The target was a bacterial expansin-like EG45 domain-containing protein, possibly represented here by a single domain. The binder, an antibody Fv, addressed a site made mostly of loops.

Target sequence: MVAAINQADYATAAWCGACVDVTGPNGTVKVRIVDRCPGCVKGDLDLSRQAFEKIATLSAGRVPITWRESSCDVSGPLAYHFKDGANAFWTAIQIRNHRYPIAKVEAQVNGAYANIARVDYNYFIQTSGLGPGPYALRVTDTRGHVIEDTGIALGDNVTRTGAAQFPSCP

Starting Fv, numbered sequentially along each chain: VH: EVKLVESGGGLVKPGGSLKLSCAASGFTFSGSVMSWVRQTADKRLEWVASINSGNYSFYSGSVKGRFTISRDIARNILYLQMSSLRSEDTAMYYCARHQNPDVLFAYWGQGTLVTVSA VL: DVVVTQTPLSLPVSLGDQASISCRSSQSLLESNGNTILEWYLQKPGQSPKLLIYKVSNRFSGVPDRFSGSGSGTDFTLKISRVEAEDLGVYYCFQLVGNLLTFGGGTKLEIK

A model of the two together, with the target as the first chain:
Amino acid sequence: MVAAINQADYATAAWCGACVDVTGPNGTVKVRIVDRCPGCVKGDLDLSRQAFEKIATLSAGRVPITWRESSCDVSGPLAYHFKDGANAFWTAIQIRNHRYPIAKVEAQVNGAYANIARVDYNYFIQTSGLGPGPYALRVTDTRGHVIEDTGIALGDNVTRTGAAQFPSCP
Amino acid sequence: EVKLVESGGGLVKPGGSLKLSCAASGFTFSGSVMSWVRQTADKRLEWVASINSGNYSFYSGSVKGRFTISRDIARNILYLQMSSLRSEDTAMYYCARHQNPDVLFAYWGQGTLVTVSA
Amino acid sequence: DVVVTQTPLSLPVSLGDQASISCRSSQSLLESNGNTILEWYLQKPGQSPKLLIYKVSNRFSGVPDRFSGSGSGTDFTLKISRVEAEDLGVYYCFQLVGNLLTFGGGTKLEIK
């Protein structure tokens, strides 16, 4: 169950990987935002065929909808993906498999957490590096939930599995 | 002109402490990645510690927990606080500035000698 | 565990000769984005190291064009087309891949 979001709401990729509840004439479906629809106007979503069928008759083609942020249906812990070219002096991390959108990511430096800036292709990047690792990372979702994972090993274009997931309760 | 001048080296007993300084000029100090690199008597080079432009500090395994890199941005001074010193820490300690993520250890100071001996 | 080996350990030359120094890593330095971080330094007698080459083959500012770097993967070479007296000293390579930061053991360039 996936959708593309209109260009105006896409903005700085903050909705990328987020889940939304979409309500149409025949009901409500949950979808994950996975792409951009450049030809859509503000407020539009381009639903997969499977998602569209849950809210409307497929022959309708285009229907009025409302949509709002919701929790993603995920299983297992957060995953941490290190971008191609990541090393001790240039480090880029993407949070994956998250139930809610990510508000911030922090790395522990000398016993204290410090912010890692998000860039518009949905990575959290320290352009002067975070060192050789392994890292202690603190991830905050848009609902204020916090996960701390330790032992997250640096690598070039690799994904590491954390130990926890944001709670499923609304 | 980039200039780096280390000081604070000397003779210290095992288990002792010493604080090195590196006076820096000729570049934007707060926006730079700075490192300590040491050279042992056999002339081998070893990375010791770095502090990045976001003020994140990180260390080689051989010194982690014993050494602390820090800086005074107002005075353009890089520091290395060394504690629990061992004989294998005996080396010439160099201060180095990185130019960017693709050009590491671009500028070096003259070094300051640390000798750890009973 | 990454091993960086420089050869030869000592390289006696006459002024005007070409010199070639090898740096070999036990692990590929090629990053997934096609980049390679491999640097060369010269430490002249009584001086600190100075950067010569970055990213395998790029000369740093002020480095004479008689110095050139080449190689890929695990094997890298520094060449000096015509050795001058000011080129004497110890040459080091340095590699960075992921979390691994390693200097080579050095090659001493000296006059016969």

The site comprised target loop stretches D84–F89, T127–P132 and L154–D156, together with N110 and strand residues W90, V109, Q126 and N157. All structures and binding outcomes here were computed, not measured. Each mutant was compared with the baseline, the best design up to that point.

## Light-chain G98L

Predicted binding strength for G98L was higher than for the starting design. The glycine, in CDR-L3, had offered only a backbone-to-backbone hydrogen bond with target A88. Leucine kept that bond and laid its side chain against target L154, G155 and D156. Covering this loop with a nonpolar group probably explained the gain, although contacts also shifted elsewhere: heavy-chain F58 reached target A88, for example, while heavy-chain W47 left target P132. G98L was carried into the baseline.

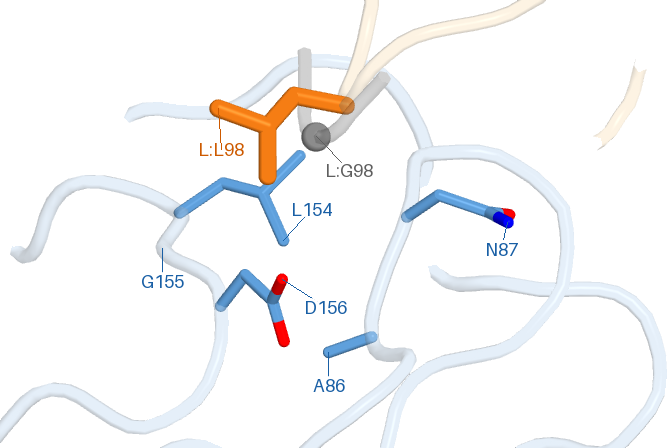
Light-chain G98L beside target A86, N87 and L154–D156, with the old residue in gray, the new one in orange and the target's residues in blue. These views use one predicted model apiece and draw its polar contacts as dashes; the text counts only contacts that most of the models share.

## Heavy-chain H98Q with light-chain N33K

This mutant's engagement with the target likely faded. In CDR-H3, histidine had rested against target F89, which glutamine only grazed. In CDR-L1, asparagine had touched target D84, but lysine found no stable partner despite its complementary charge. Neighbouring light-chain S32 also lost its contact with D84 and its hydrogen bonds to target D156. Either mutation could have been responsible, and neither was kept.

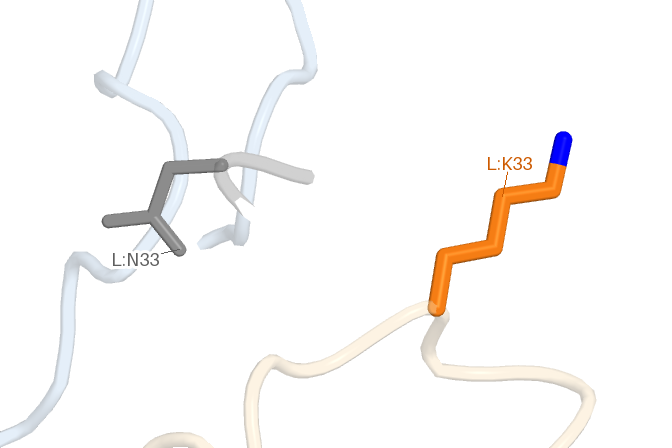
Light-chain N33K, with the old binder overlaid on the new pose and no target residue near enough to draw.

## Heavy-chain L104I

With L104I, the Fv was predicted to bind about as well as before. The CDR-H3 leucine had been one of the side chains around target F89, whereas isoleucine, which branches closer to the backbone, made no lasting target contact. The rest of the cluster around F89 may have made this contact dispensable. The baseline kept leucine.

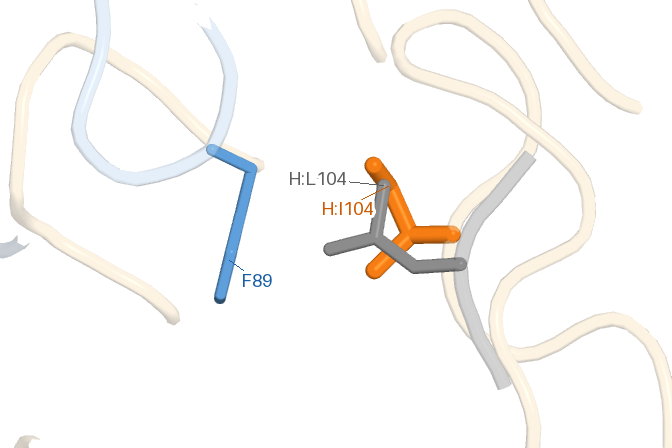
Heavy-chain L104I near target F89.

## Heavy-chain P101Y

Computed binding strength for P101Y was level with the baseline. Proline, in CDR-H3, had leaned on target W90, and tyrosine reached both W90 and F89. An aromatic ring is a plausible partner for these residues, but the broader contact brought no evident benefit, so proline stayed.

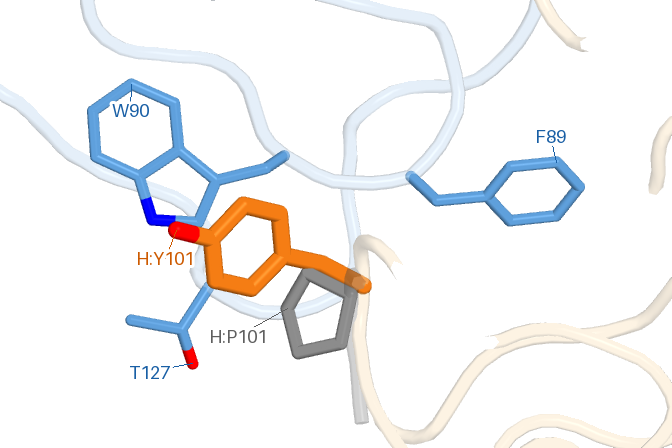
Heavy-chain P101Y with target F89, W90 and T127.

## Light-chain S32L

Modelled engagement weakened with S32L. This CDR-L1 serine had touched target D84 and hydrogen-bonded to target D156 through both its backbone and its hydroxyl. Leucine preserved only the backbone bond. A small hydrogen-bond donor suits a spot between two aspartates, and replacing it with a bulky hydrocarbon probably caused the decline. Heavy-chain S53 also lost its backbone bond to target S128. The mutation was dropped.

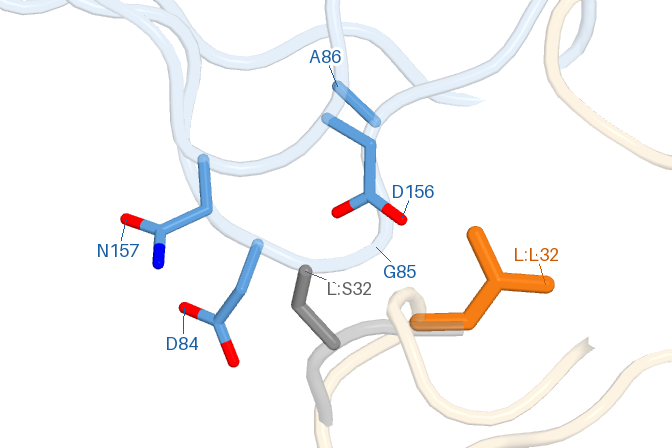
Light-chain S32L among target D84, G85, A86, D156 and N157.

## Heavy-chain F58L with light-chain S32D

As for this pair, the Fv was predicted to bind far worse. Phenylalanine in CDR-H2 had spanned target A88, F89, G131 and P132, while the smaller leucine held only F89 and P132. In CDR-L1, aspartate kept the backbone bond to target D156 and gained a hydrogen bond to target N157, but it gave up serine's hydroxyl bond and set a negative charge close to D156. Reduced aromatic coverage and charge repulsion were both plausible causes, and their shares could not be separated. The baseline was unchanged.

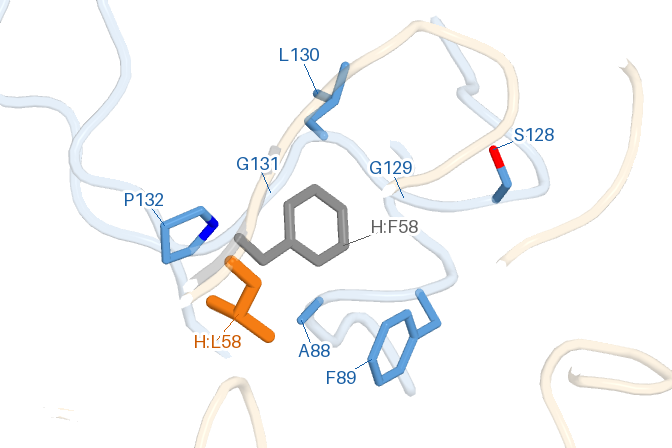
Heavy-chain F58L against target A88, F89 and S128–P132.

## Heavy-chain G54L/F58W

Binding strength for G54L/F58W was computed to be higher than for the baseline. Both mutations lay in CDR-H2. Glycine had only skimmed the target, whereas leucine settled against strand residues V109 and Q126. Tryptophan met the same target residues as phenylalanine had, A88, F89, G131 and P132, with a larger ring system. Greater burial of nonpolar surface may have outweighed the hydrogen bonds lost from heavy-chain N52 and light-chain N99 to the target backbone. Neither mutation could be credited alone, and both joined light-chain G98L in the baseline.

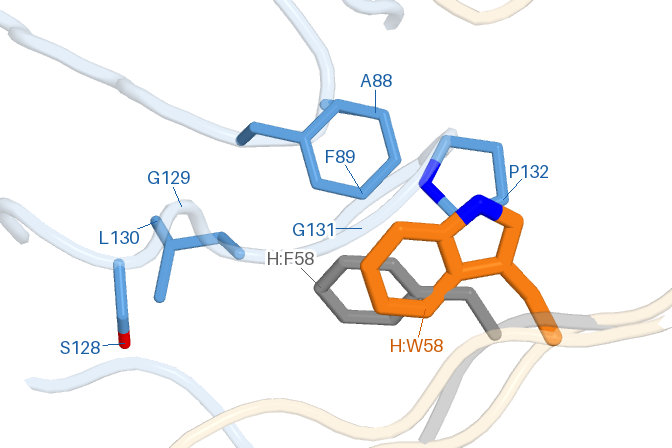
Heavy-chain F58W against target A88, F89 and S128–P132.

## Heavy-chain Q99E with light-chain N99D

This mutant's predicted engagement remained steady. Heavy-chain position 99, in CDR-H3, had no consistent target contact as either glutamine or glutamate. Light-chain position 99, in CDR-L3, lay against target P132 as either asparagine or aspartate. Each swap preserved shape, and the added charges apparently found nothing to attract or repel them strongly. Neither was adopted.

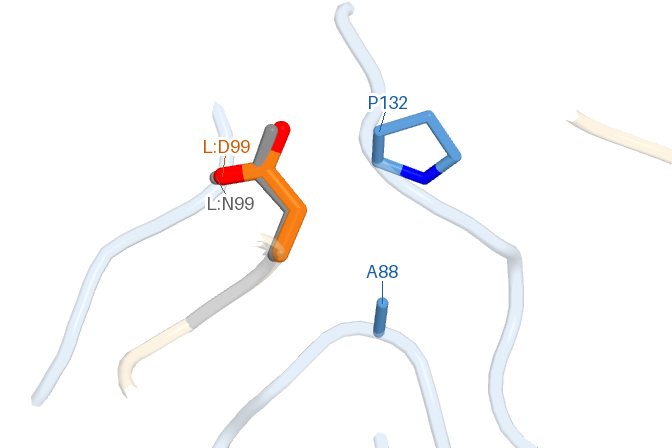
Light-chain N99D near target A88 and P132.

## Light-chain E31R

E31R left the Fv binding about as well as before in the model. In the baseline, this CDR-L1 glutamate only brushed target G85, N87 and D156. Arginine lay against G85 and hydrogen-bonded to its backbone, and light-chain N33 also reached G85. The charge reversal might have seemed attractive near an acidic patch, but arginine formed no salt bridge, which may be why it gained nothing. Glutamate was retained.

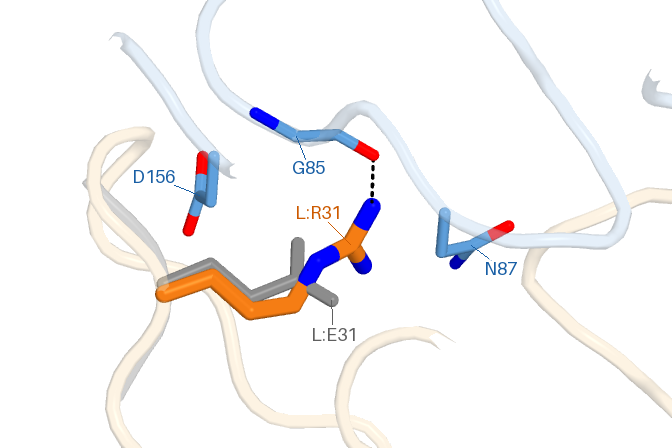
Light-chain E31R with target G85, N87 and D156.

## Light-chain N99D

Predicted binding strength for N99D alone matched the baseline. Aspartate again took over asparagine's contact with target P132. Together with the earlier double mutant, this suggested that the contact tolerated either an amide or a carboxylate of this size. The mutation was not carried forward.

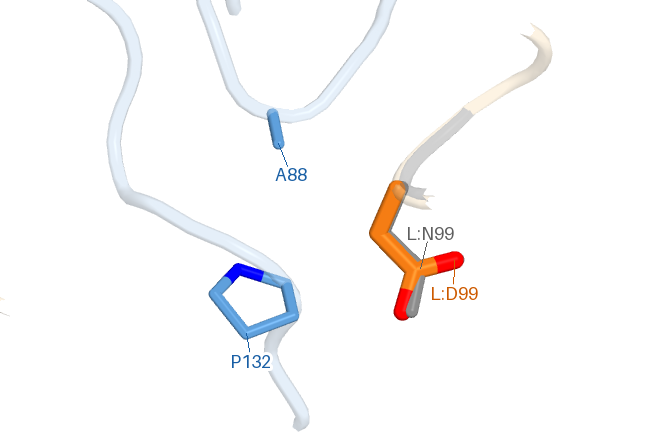
Light-chain N99D, as a single mutation, near target A88 and P132.

## Heavy-chain G31S

Engagement likely held steady with G31S. Neither glycine nor serine at this CDR-H1 position made persistent contact with the target, so the new hydroxyl presumably had nothing to contribute. The baseline stood.

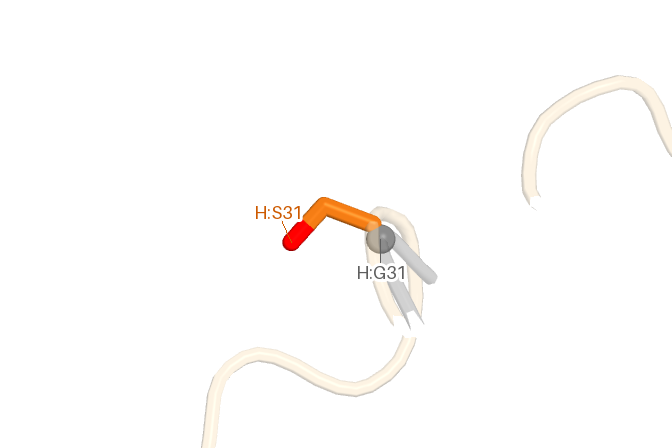
Heavy-chain G31S, with no target residue close enough to be shown.

## Heavy-chain W58F with light-chain E31L

With these mutations, the Fv was expected to bind worse. Phenylalanine touched the same target residues as tryptophan, while heavy-chain Y56 shifted from target G131 to Q108. In CDR-L1, leucine replaced glutamate's glancing contacts with closer packing against target D156. The contacts did not clearly explain the decline. The smaller ring may have buried less surface, or leucine may have been a poor neighbour for a carboxylate. Both mutations were discarded.

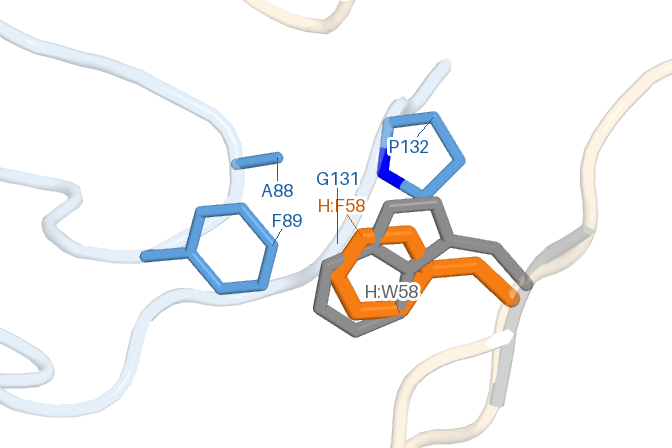
Heavy-chain W58F with target A88, F89, G131 and P132.

## Heavy-chain Y56M

Modelled binding strength for Y56M was on a par with the baseline. The CDR-H2 tyrosine had lain against target V109 and G131, and methionine kept V109 while trading G131 for L130. A flexible nonpolar side chain seemed to serve this patch as well as the ring did. Tyrosine remained.

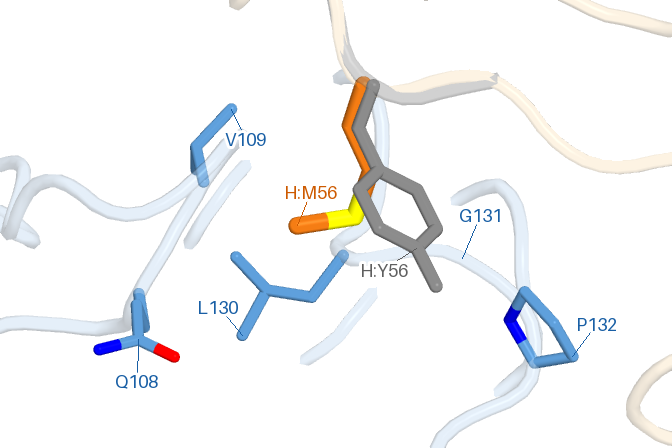
Heavy-chain Y56M among target Q108, V109 and L130–P132.

## Heavy-chain S50R with light-chain L98M

Predicted engagement fell sharply for this mutant. The CDR-H2 serine had sat against target F89, and the CDR-L3 leucine had covered target L154–D156 while bonding to the A88 backbone. The mutant could not be placed reliably on the target, so its contacts could not be read. A long, charged arginine might have crowded the space around F89, but an effect of methionine could not be excluded. Neither mutation was kept.

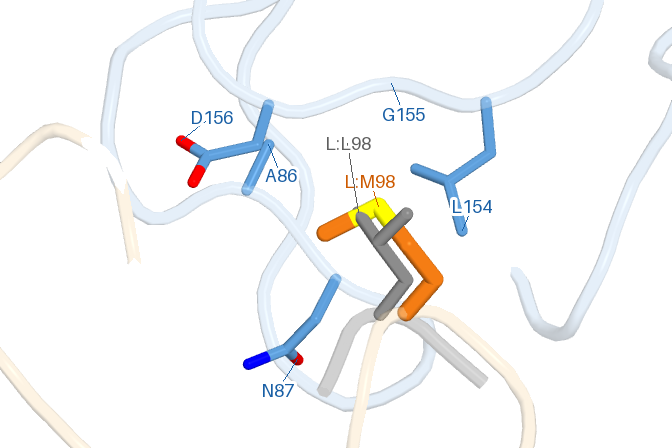
Light-chain L98M near target A86, N87 and L154–D156.

## The resulting design

The best design overall carried light-chain G98L and heavy-chain G54L/F58W. It was predicted to bind better than the starting Fv, and its interface was modelled with confidence.

Final sequence: VH: EVKLVESGGGLVKPGGSLKLSCAASGFTFSGSVMSWVRQTADKRLEWVASINSLNYSWYSGSVKGRFTISRDIARNILYLQMSSLRSEDTAMYYCARHQNPDVLFAYWGQGTLVTVSA VL: DVVVTQTPLSLPVSLGDQASISCRSSQSLLESNGNTILEWYLQKPGQSPKLLIYKVSNRFSGVPDRFSGSGSGTDFTLKISRVEAEDLGVYYCFQLVLNLLTFGGGTKLEIK

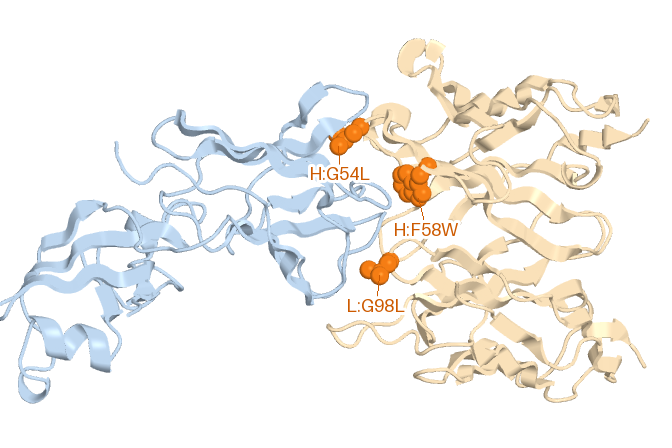
The whole final complex, with the target in pale blue, the binder in pale orange and the side chains that differ from the start as orange spheres.

## What this target wanted

The predictions favored a largely nonpolar enclosure for target F89, formed by heavy-chain V33, S50, W58, H98 and L104 and light-chain L96 and L101. They also favored leucine at light-chain 98, over target L154–D156. Leucine at heavy-chain 54, against target V109 and Q126, was favored in combination with tryptophan at heavy-chain 58, against target A88, F89, G131 and P132.

Polar contacts flanked this core. Light-chain 32 was best left a small donor, serine, facing target D156, while heavy-chain N52 and S53 hydrogen-bonded to target G129 and S128. Heavy-chain positions 31, 56, 99, 101 and 104 and light-chain 99 accepted the substitutions tried, and light-chain 31 accepted arginine, all without predicted gain.

The clearest thing to avoid was leucine at light-chain 32. Other warnings came only from paired mutations and were less certain: an acid at light-chain 32, a smaller side chain at heavy-chain 58 and arginine at heavy-chain 50, along with heavy-chain H98Q and light-chain E31L, N33K and L98M.